We begin with an 87-residue minibinder and its target, a GntR family transcriptional regulator from Sutterellaceae. As modelled, the starting design has no well-defined place to sit on the target. All the structures and binding effects that follow come from computation, and none has been measured in a laboratory.

The target sequence is: MQTLSRVNRQPLYQQVRQILLKTIQSGEWKPGEKIPIEPVLAQQVGVSIGTLRRAVETLVNDGILLRREGAGTFVRTYRDQGYWNAFQIFRNLDGQIRGSRGRLVTFEVTSDVDEKILSALHLSKGQEVIHIVRHWISIKTGTEEIVSIDESFLVKEKFSKFTLDYFLTHFRTGESFYEFFDREFNVVILSQKCAVHYECLDRERAAKLHVPEHFEALCTERLSLTFGYEPVEYRINRGRVDVTKVFFDLS

The starting binder is: MTLELDFSDDPKRPLVKITDDDGDVLERRVDVLYSVYDSPNRLLIEYRDDDGDLRIADIRFRGNKADIDVRPAESPTEVAERDIYPR

The predicted pose of the binder on its target:
């Protein structure tokens, strides 16, 4: 049996969860906004308070909603807390955030993408992504010393107007890609899955990334997820092992 | 709680450093590292112990605490089949 019914009747609380998610995704409830109290919301949706509470609890457990004791339930604010800082996981070896500037190396639309990346993005072989390569250059010495390389693979459907010209025109100096995605495409990164490992670049990969062969990298692969756990970006950072470490704040 | 991964001294035996909210530090070098951070609350590390045996450390975060469960890995690619790369 290879064909399944496209839709099965799911439990009522799951249907309510989807209604609440759509309300957040549409922007009717903005980040940081207090949602109606559960009895009112249950009446508005037309379900029992127990069903509504269960749905809300799933969104709280997923980190989409935040309960504040005595104050209510809020859409988790990610802009007001500088949420992009939570995704700044790279540090100098001394623990400080490194001052660096990005330099665009490659901007292309391509289907020549590793199958694991396509799979992680929920894309099929032959589907196109936007592929962006940036070098990060140390600003400390005045020399053009590359300290890391970023490869971004974007789900083209989520970034449909994102051309090289659009990038050069609208991307602001010093802005993170996460700020840019939110501002220009309404793509909000809520969470990331991450793998960290060592890589010594072989000749072929080094040539494609415009760096010397045998570049020794702390390789960090990150899958960025938006609302509904939908993937939007696969990113591979290759930081020099002798200048970079990875830091996660798990609070 | 914070987690640091430092490959600078010996890239093939990176330093894993965990600092809890009280400032207490746990440090360990690992021989083979595939680190998987699964937001919001789980990290899987595949490594070889001092005897050369392949292990998985399954670290689950609960508030300011971490529960660590160490088990044998069935194969060198066990974590990669499940959670070693983002999906």
């Amino acid at each position: 049996m290879q064909t399944l019914s496209r839709v099965n009747r799911q439990p009522l609380y799951q249907q309510v969860r989807q209604i609440l998610l759509k309300t957040i995704q549409s922007g009717e409830w903005k980040p940081g906004e207090k949602i109606p109290i559960e009895p009112v919301l249950a009446q508005q949706v037309g379900v029992s308070i127990g069903t509504l509470r269960r749905a809300v609890e799933t969104l709280v457990n997923d980190g989409i909603l935040l309960r504040r004791e005595g104050a209510g339930t809020f859409v988790r604010t990610y802009r007001d807390q500088g949420y992009w800082n939570a995704f700044q996981i790279f540090r100098n070896l001394d623990g400080q955030i490194r001052g660096s500037r990005g330099r665009l190396v490659t901007f292309e639309v391509t289907s020549d993408v590793d199958e694991k990346i396509l799979s992680a993005l929920h894309l099929s072989k032959g589907q196109e992504v936007i592929h962006i390569v940036r070098h990060w250059i140390s600003i400390k010495t005045g020399t053009e010393e590359i300290v890391s390389i970023d490869e971004s693979f974007l789900v083209k459907e989520k970034f449909s107007k994102f051309t090289l010209d659009y990038f050069l025109t609208h991307f602001r100096t010093g802005e993170s890609f996460y700020e840019f995605f939110d501002r220009e495409f309404n793509v909000v990164i809520l969470s990331q899955k991450c793998a960290v490992h060592y890589e010594c670049l072989d000749r072929e990969r080094a040539a494609k990334l415009h760096v010397p062969e045998h570049f020794e990298a702390l390789c960090t692969e990150r899958l960025s997820l938006t609302f509904g756990y939908e993937p939007v970006e696969y990113r591979i950072n290759r930081g020099r092992v002798d200048v970079t470490k990875v830091f996660f704040d798990l609070s | 709680m914070t987690l640091e991964l430092d490959f600078s001294d010996d890239p093939k035996r990176p330093l894993v450093k965990i600092t809890d909210d009280d400032g207490d530090v746990l440090e360990r070098r690992v021989d083979v590292l595939y680190s998987v951070y699964d937001s919001p609350n789980r990290l899987l590390i595949e490594y070889r112990d001092d005897d050369g045996d392949l292990r998985i450390a399954d670290i689950r975060f609960r508030g300011n605490k971490a529960d660590i469960d160490v088990r044998p890995a069935e194969s060198p690619t066990e974590v990669a089949e499940r959670d070693i790369y983002p999906r």

Each mutant is made from, and compared with, the best design so far, which we call the reference.

Is the S35M mutant predicted to bind the target more strongly? Yes, it appears to, and it becomes the reference. With serine at this position in its fourth strand, the binder has no settled placement. With methionine, it forms a backbone-to-backbone hydrogen bond to target V196, while the side chain lies against target V196 and F248. The longer, nonpolar side chain probably covers a hydrophobic patch that serine cannot, helping the strands of binder and target to pair.

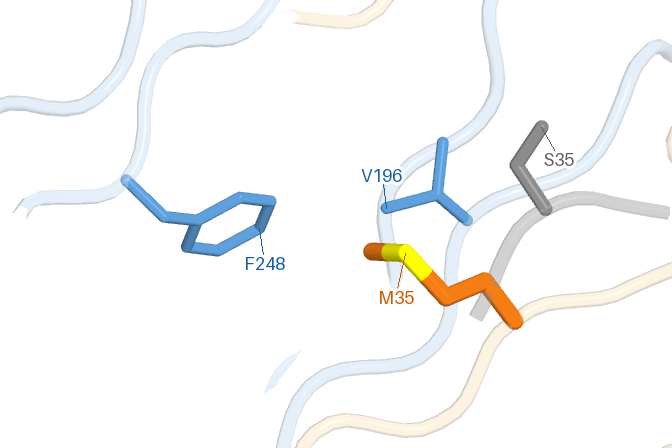
S35M is shown with the old side chain in gray, the new one in orange, and target V196 and F248 in blue. Each close-up shows one of several predicted models, with close polar atoms joined by dashes; only those that persist from model to model count as bonds in the text.

Consider D38E. Does it raise, lower or preserve predicted binding? It preserves it, and the reference stays. Binder D38, also in the fourth strand, already rests against target K193. Glutamate keeps that contact and adds a salt bridge, while binder P86 gains a backbone hydrogen bond to target H122. These additions bring no clear benefit, perhaps because polar groups must give up contact with water to pair with each other.

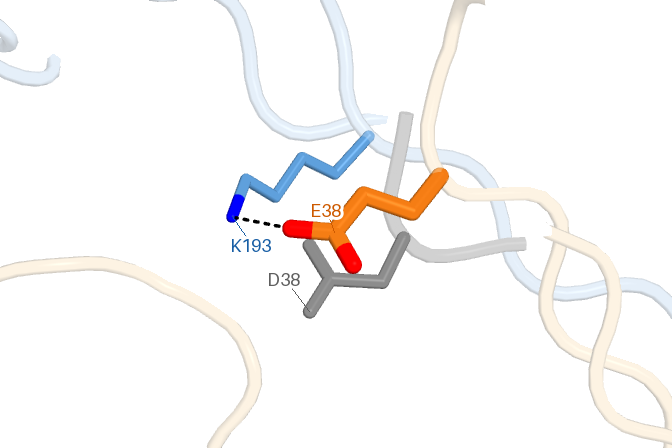
D38E is shown beside target K193.

May I ask whether F7V is good or bad news for binding? It is predicted to be bad news, so we keep F7. From a binder loop, the phenylalanine reaches target V196, Y198, L218 and V241, whereas the valine mutant cannot be placed reliably. Valine is hydrophobic too, but it is probably too short to fill the space among these residues as the aromatic ring does.

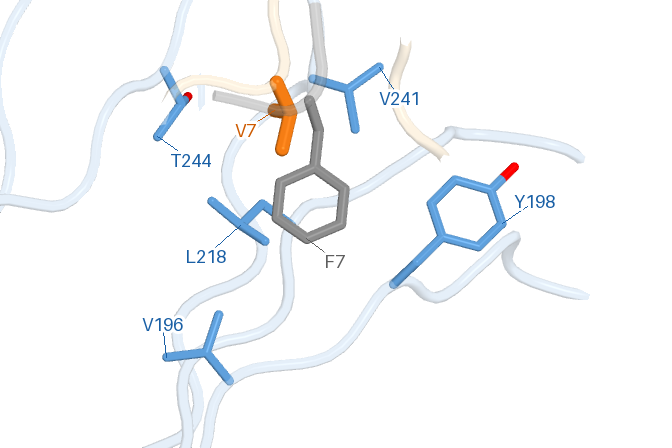
F7V is shown with target V196, Y198, L218, V241 and T244.

Is it correct to say that G63Q outperforms the reference? No, its predicted binding is on par, and we set it aside. Neither glycine nor glutamine in this binder loop makes lasting contact with the target. Elsewhere, binder M35 loses its side-chain contact with target V196, at no evident cost.

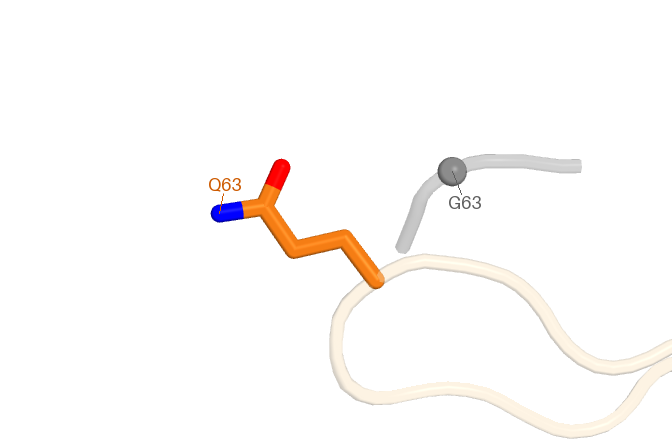
G63Q is shown with the old binder laid onto the new pose and no target residue near enough to draw.

Does K65M enhance binding to the target? No, computed binding is essentially unaltered, and K65 stays. This lysine in the binder's seventh strand only grazes target R6, and methionine finds no steady partner. Removing a positive charge near an arginine might seem useful, but the encounter is probably too marginal to matter.

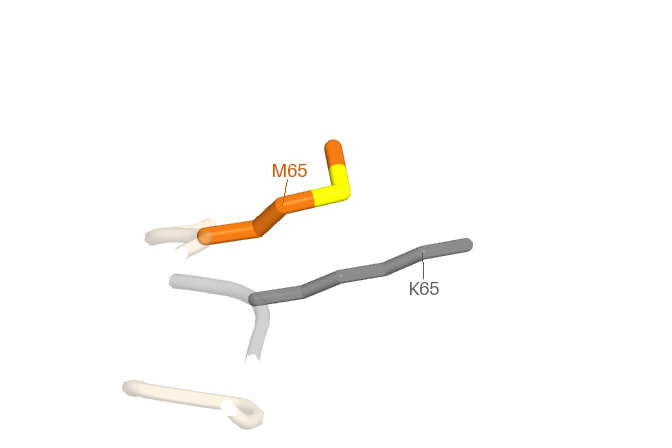
K65M is shown with the old binder laid onto the new pose and no target residue within drawing range.

Is the Y85R mutant predicted to bind more strongly? No, it appears comparable, so the reference is unchanged. The tyrosine, in a loop near the binder's C terminus, just brushes target S119 and A120. With arginine, the position instead makes a backbone hydrogen bond to target K193, and binder P86 meets target P231. The tail seems to exchange one modest set of contacts for another.

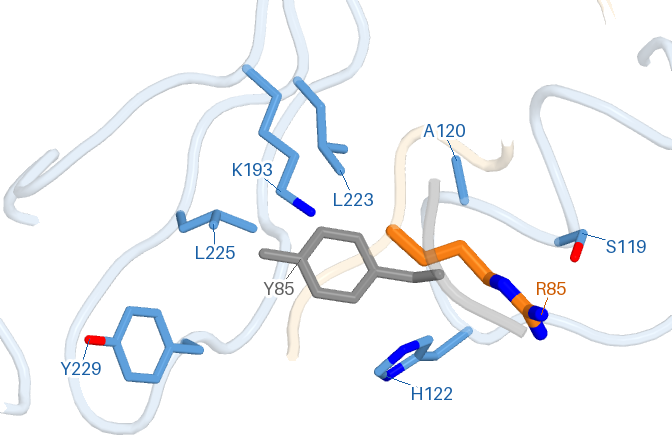
Y85R is shown among target residues including S119, A120, H122 and K193.

Now take K65R. Does it raise, lower or preserve binding? The prediction is that it preserves it, and we retain lysine. Arginine keeps the positive charge, but the faint contact with target R6 gives way to no persistent contact at all. Keeping the charge here seems to matter as little as removing it.

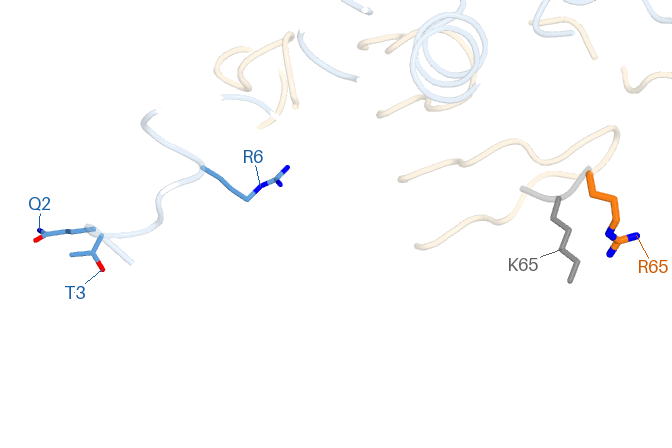
K65R is shown with target Q2, T3 and R6.

And is K65Q good or bad news for the binder? Neither, by the prediction, and it is not carried forward. The neutral, polar glutamine also gives up the glancing contact with target R6 and gains nothing steady in its place. With nonpolar, charged and neutral polar replacements all faring alike, binder position 65 appears to lie outside the working interface.

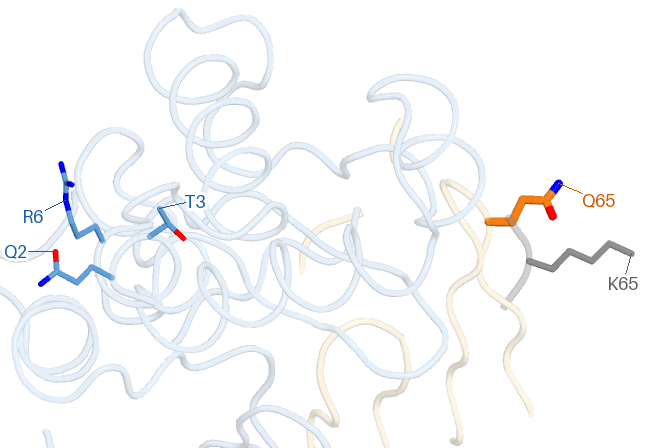
K65Q is shown with target Q2, T3 and R6.

Would it be correct to say that E4F outperforms the reference? No, it is predicted to underperform, and E4 stays. This glutamate in the binder's first strand forms a salt bridge with target K245 and leans against target F247. Phenylalanine could in principle pair with that aromatic neighbour, yet the mutant has no dependable binding position. Loss of the charge pair is a plausible cause.

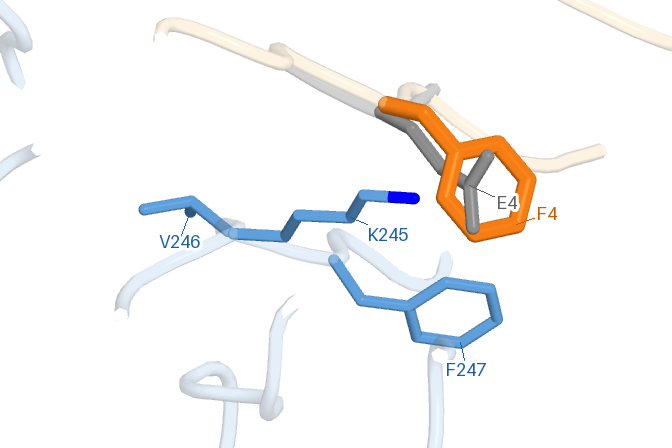
E4F is shown with target K245, V246 and F247.

Does D6F enhance binding? No, it greatly reduces predicted binding, so we keep D6. The aspartate, farther along the binder's first strand, lies against target K245, and with phenylalanine the complex no longer takes a clear shape. A small acidic side chain probably suits the neighbourhood of this lysine much better than a bulky nonpolar ring, even without a modelled salt bridge.

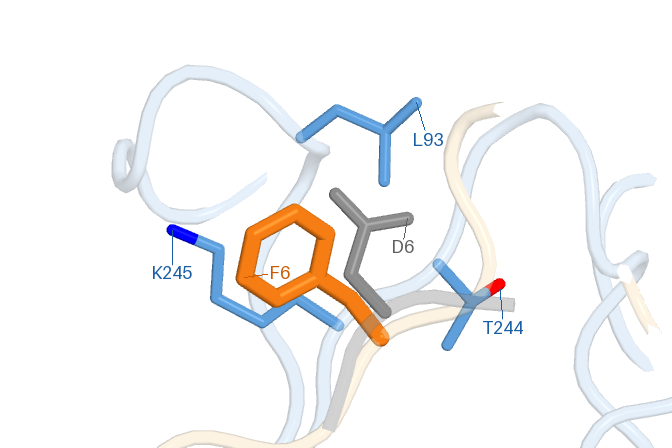
D6F is shown with target L93, T244 and K245.

Is the D6Y mutant predicted to bind more strongly than the reference? No, it appears to bind more weakly, and D6 again stays. The contact with target K245 gives way to an uncertain placement of the whole binder. Tyrosine, like phenylalanine, adds bulk and removes negative charge, and either change could be responsible. The contacts do not explain why tyrosine does less harm.

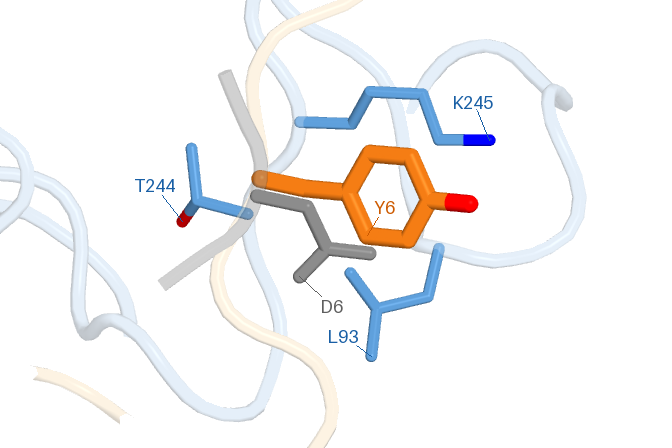
D6Y is shown with target L93, T244 and K245.

Consider Y85S. Does it raise, lower or preserve modelled binding? It preserves it, and the reference keeps its tyrosine. The light touch on target S119 and A120 is replaced by a backbone hydrogen bond to target K193, while binder P86 settles against target L225 and P231. Since serine, arginine and tyrosine perform alike, this side chain seems to contribute little in the present reference.

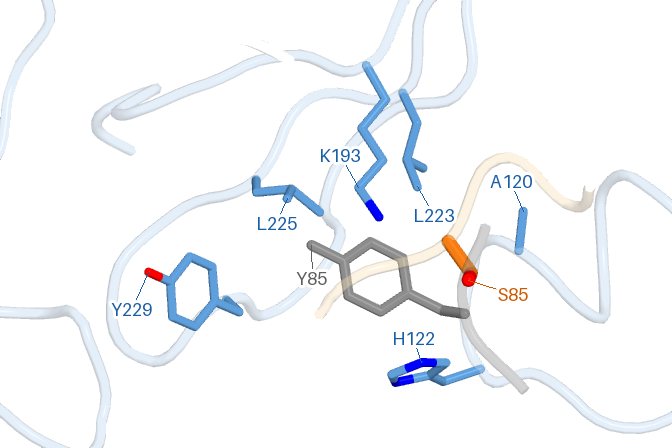
Y85S is shown among target residues including A120, H122, K193 and L225.

Let me ask about E4M: is it good or bad news? It is bad news for predicted binding, and we leave it behind. Glutamate pairs with target K245 and touches F247, while the methionine mutant finds no convincing seat on the target. A flexible nonpolar chain thus falls short as the aromatic ring does, which strengthens the inference that binder position 4 needs its charge.

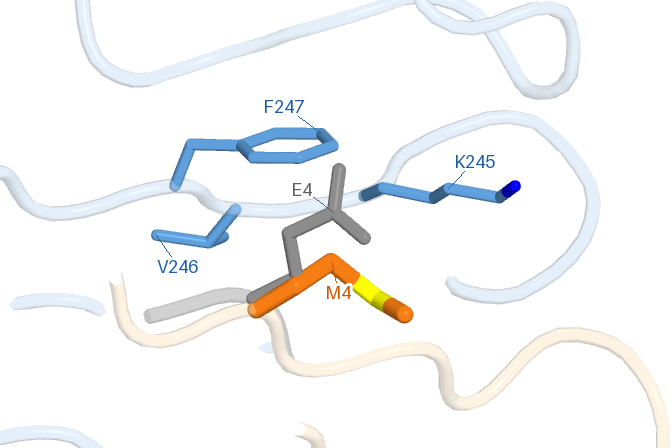
E4M is shown with target K245, V246 and F247.

Is it correct to say that D83H outperforms the reference? Yes, it is predicted to do so by a wide margin, and the new reference carries both S35M and D83H. Aspartate at this position in the binder's helix has no lasting target contact, and histidine only skims target K193. The binder as a whole shifts, however. Its T2 now meets target D249 and its I84 meets target A195, while its L3 side chain loses contact with target F248. The gain may come from this repositioning, since the histidine's own slight contact does not explain so large an effect.

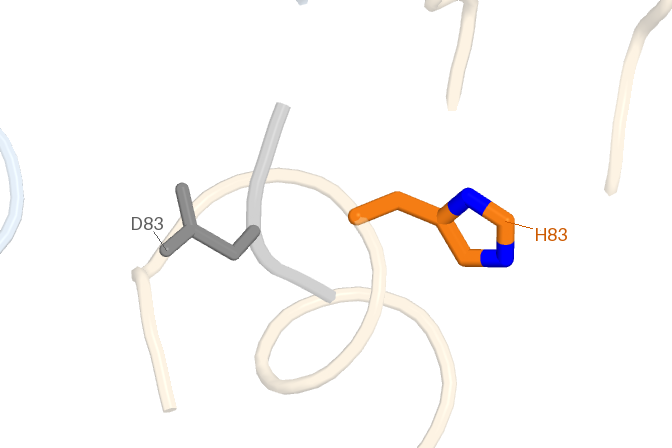
D83H is shown with the old binder laid onto the new pose and no target residue close enough to draw.

Does L3V enhance binding to the target? Yes, it enhances predicted binding, and it joins S35M and D83H in the reference. Leucine and valine at this position in the binder's first strand both make a backbone-to-backbone hydrogen bond with target F248, so the contacts do not reveal the reason. One possibility is that valine, whose branching close to the backbone favors an extended chain, steadies the strand for pairing.

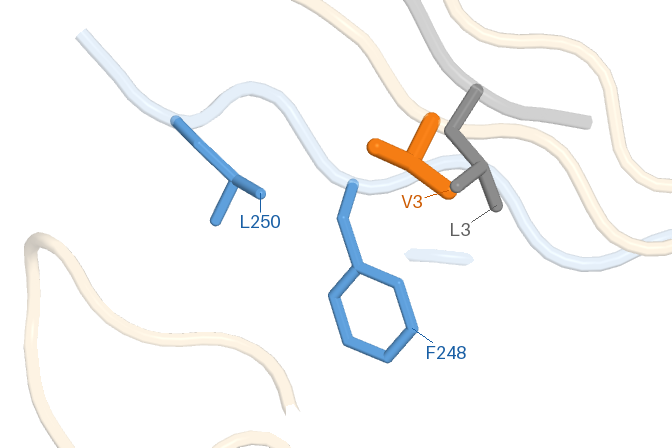
L3V is shown with target F248 and L250.

Is the M35F mutant predicted to bind more strongly? No, it appears to bind more weakly, so M35 remains. In the current reference, the methionine makes its backbone hydrogen bond with target V196 and rests its side chain on target F248. Phenylalanine keeps both and adds packing against V196, so no lost contact accounts for the decline. Taken together with serine, this suggests a site that rewards nonpolar reach but accommodates a flexible chain better than a rigid ring.

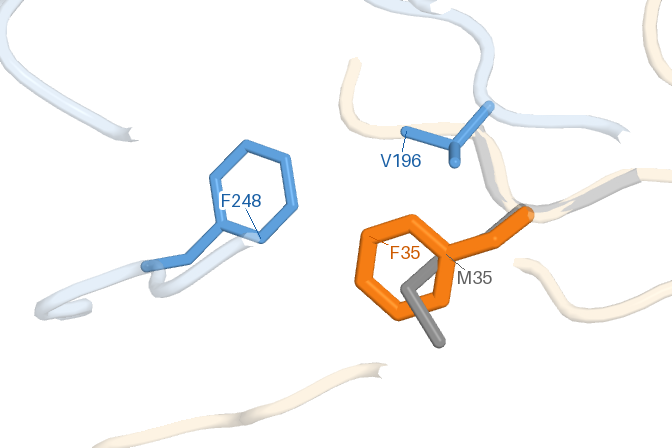
M35F is shown with target V196 and F248, with the old binder laid onto the new pose.

Consider L43V. Does it raise, lower or preserve predicted binding? It preserves it, and the reference keeps L43. From the binder's fifth strand, leucine touches target F248 and L250, while the shorter valine reaches only L250. The lost contact seems dispensable, perhaps because binder M35 and Y37 also cover F248 in the reference.

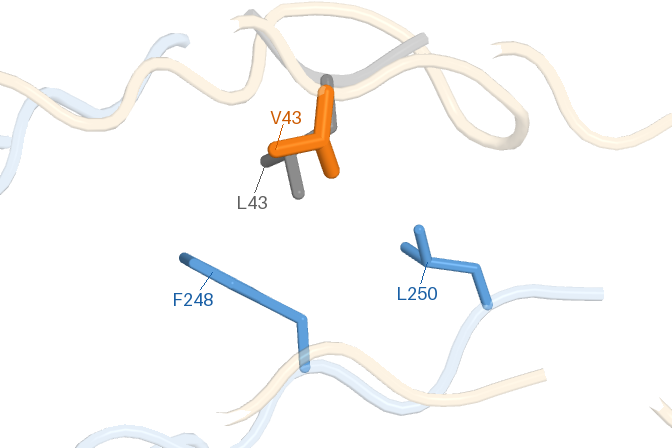
L43V is shown with target F248 and L250.

The best design of the series therefore carries L3V, S35M and D83H. It is predicted to bind far better than the start, and its interface is modelled with confidence.

Its sequence is: MTVELDFSDDPKRPLVKITDDDGDVLERRVDVLYMVYDSPNRLLIEYRDDDGDLRIADIRFRGNKADIDVRPAESPTEVAERHIYPR

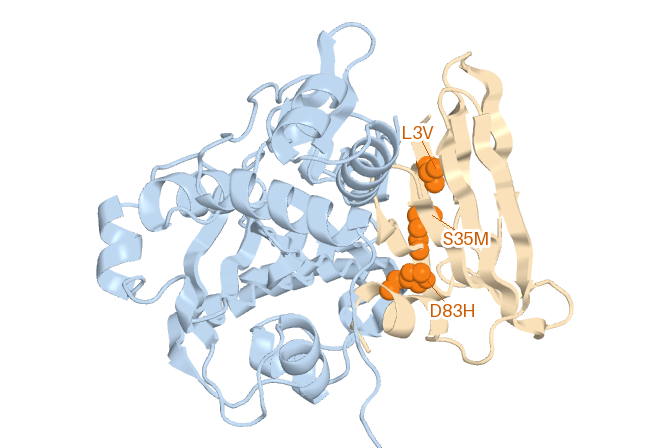
The whole final complex is shown with the target in pale blue, the binder in pale orange, and the side chains that differ from the start as orange spheres.

What, then, does this target want from a binder? The predictions favor strand pairing supported by hydrophobic side chains. The backbones of binder M1, V3 and L5 hydrogen-bond to those of target L250, F248 and V246, and binder M35 and Y37 pair likewise with target V196 and C194. Along these strands, valine is preferred to leucine at binder position 3, and methionine to serine or phenylalanine at position 35. Binder position 7 does better with a large aromatic side chain against target Y198, L218 and V241, and positions 4 and 6 with acidic side chains beside target K245.

The predictions also favor histidine over aspartate at binder position 83, in a pose where the neighbouring I84 lies against target K193, C194, A195 and Y234. They argue against shrinking binder F7 to valine, replacing E4 or D6 with nonpolar or aromatic residues, and putting phenylalanine at position 35. The substitutions tried at binder positions 38, 43, 63, 65 and 85 make little computed difference, although position 85 is varied only before the pose shifts, and in the final design its tyrosine contacts target K116, A120 and Y234. An added contact alone, as D38E and M35F show, is no assurance of stronger predicted binding.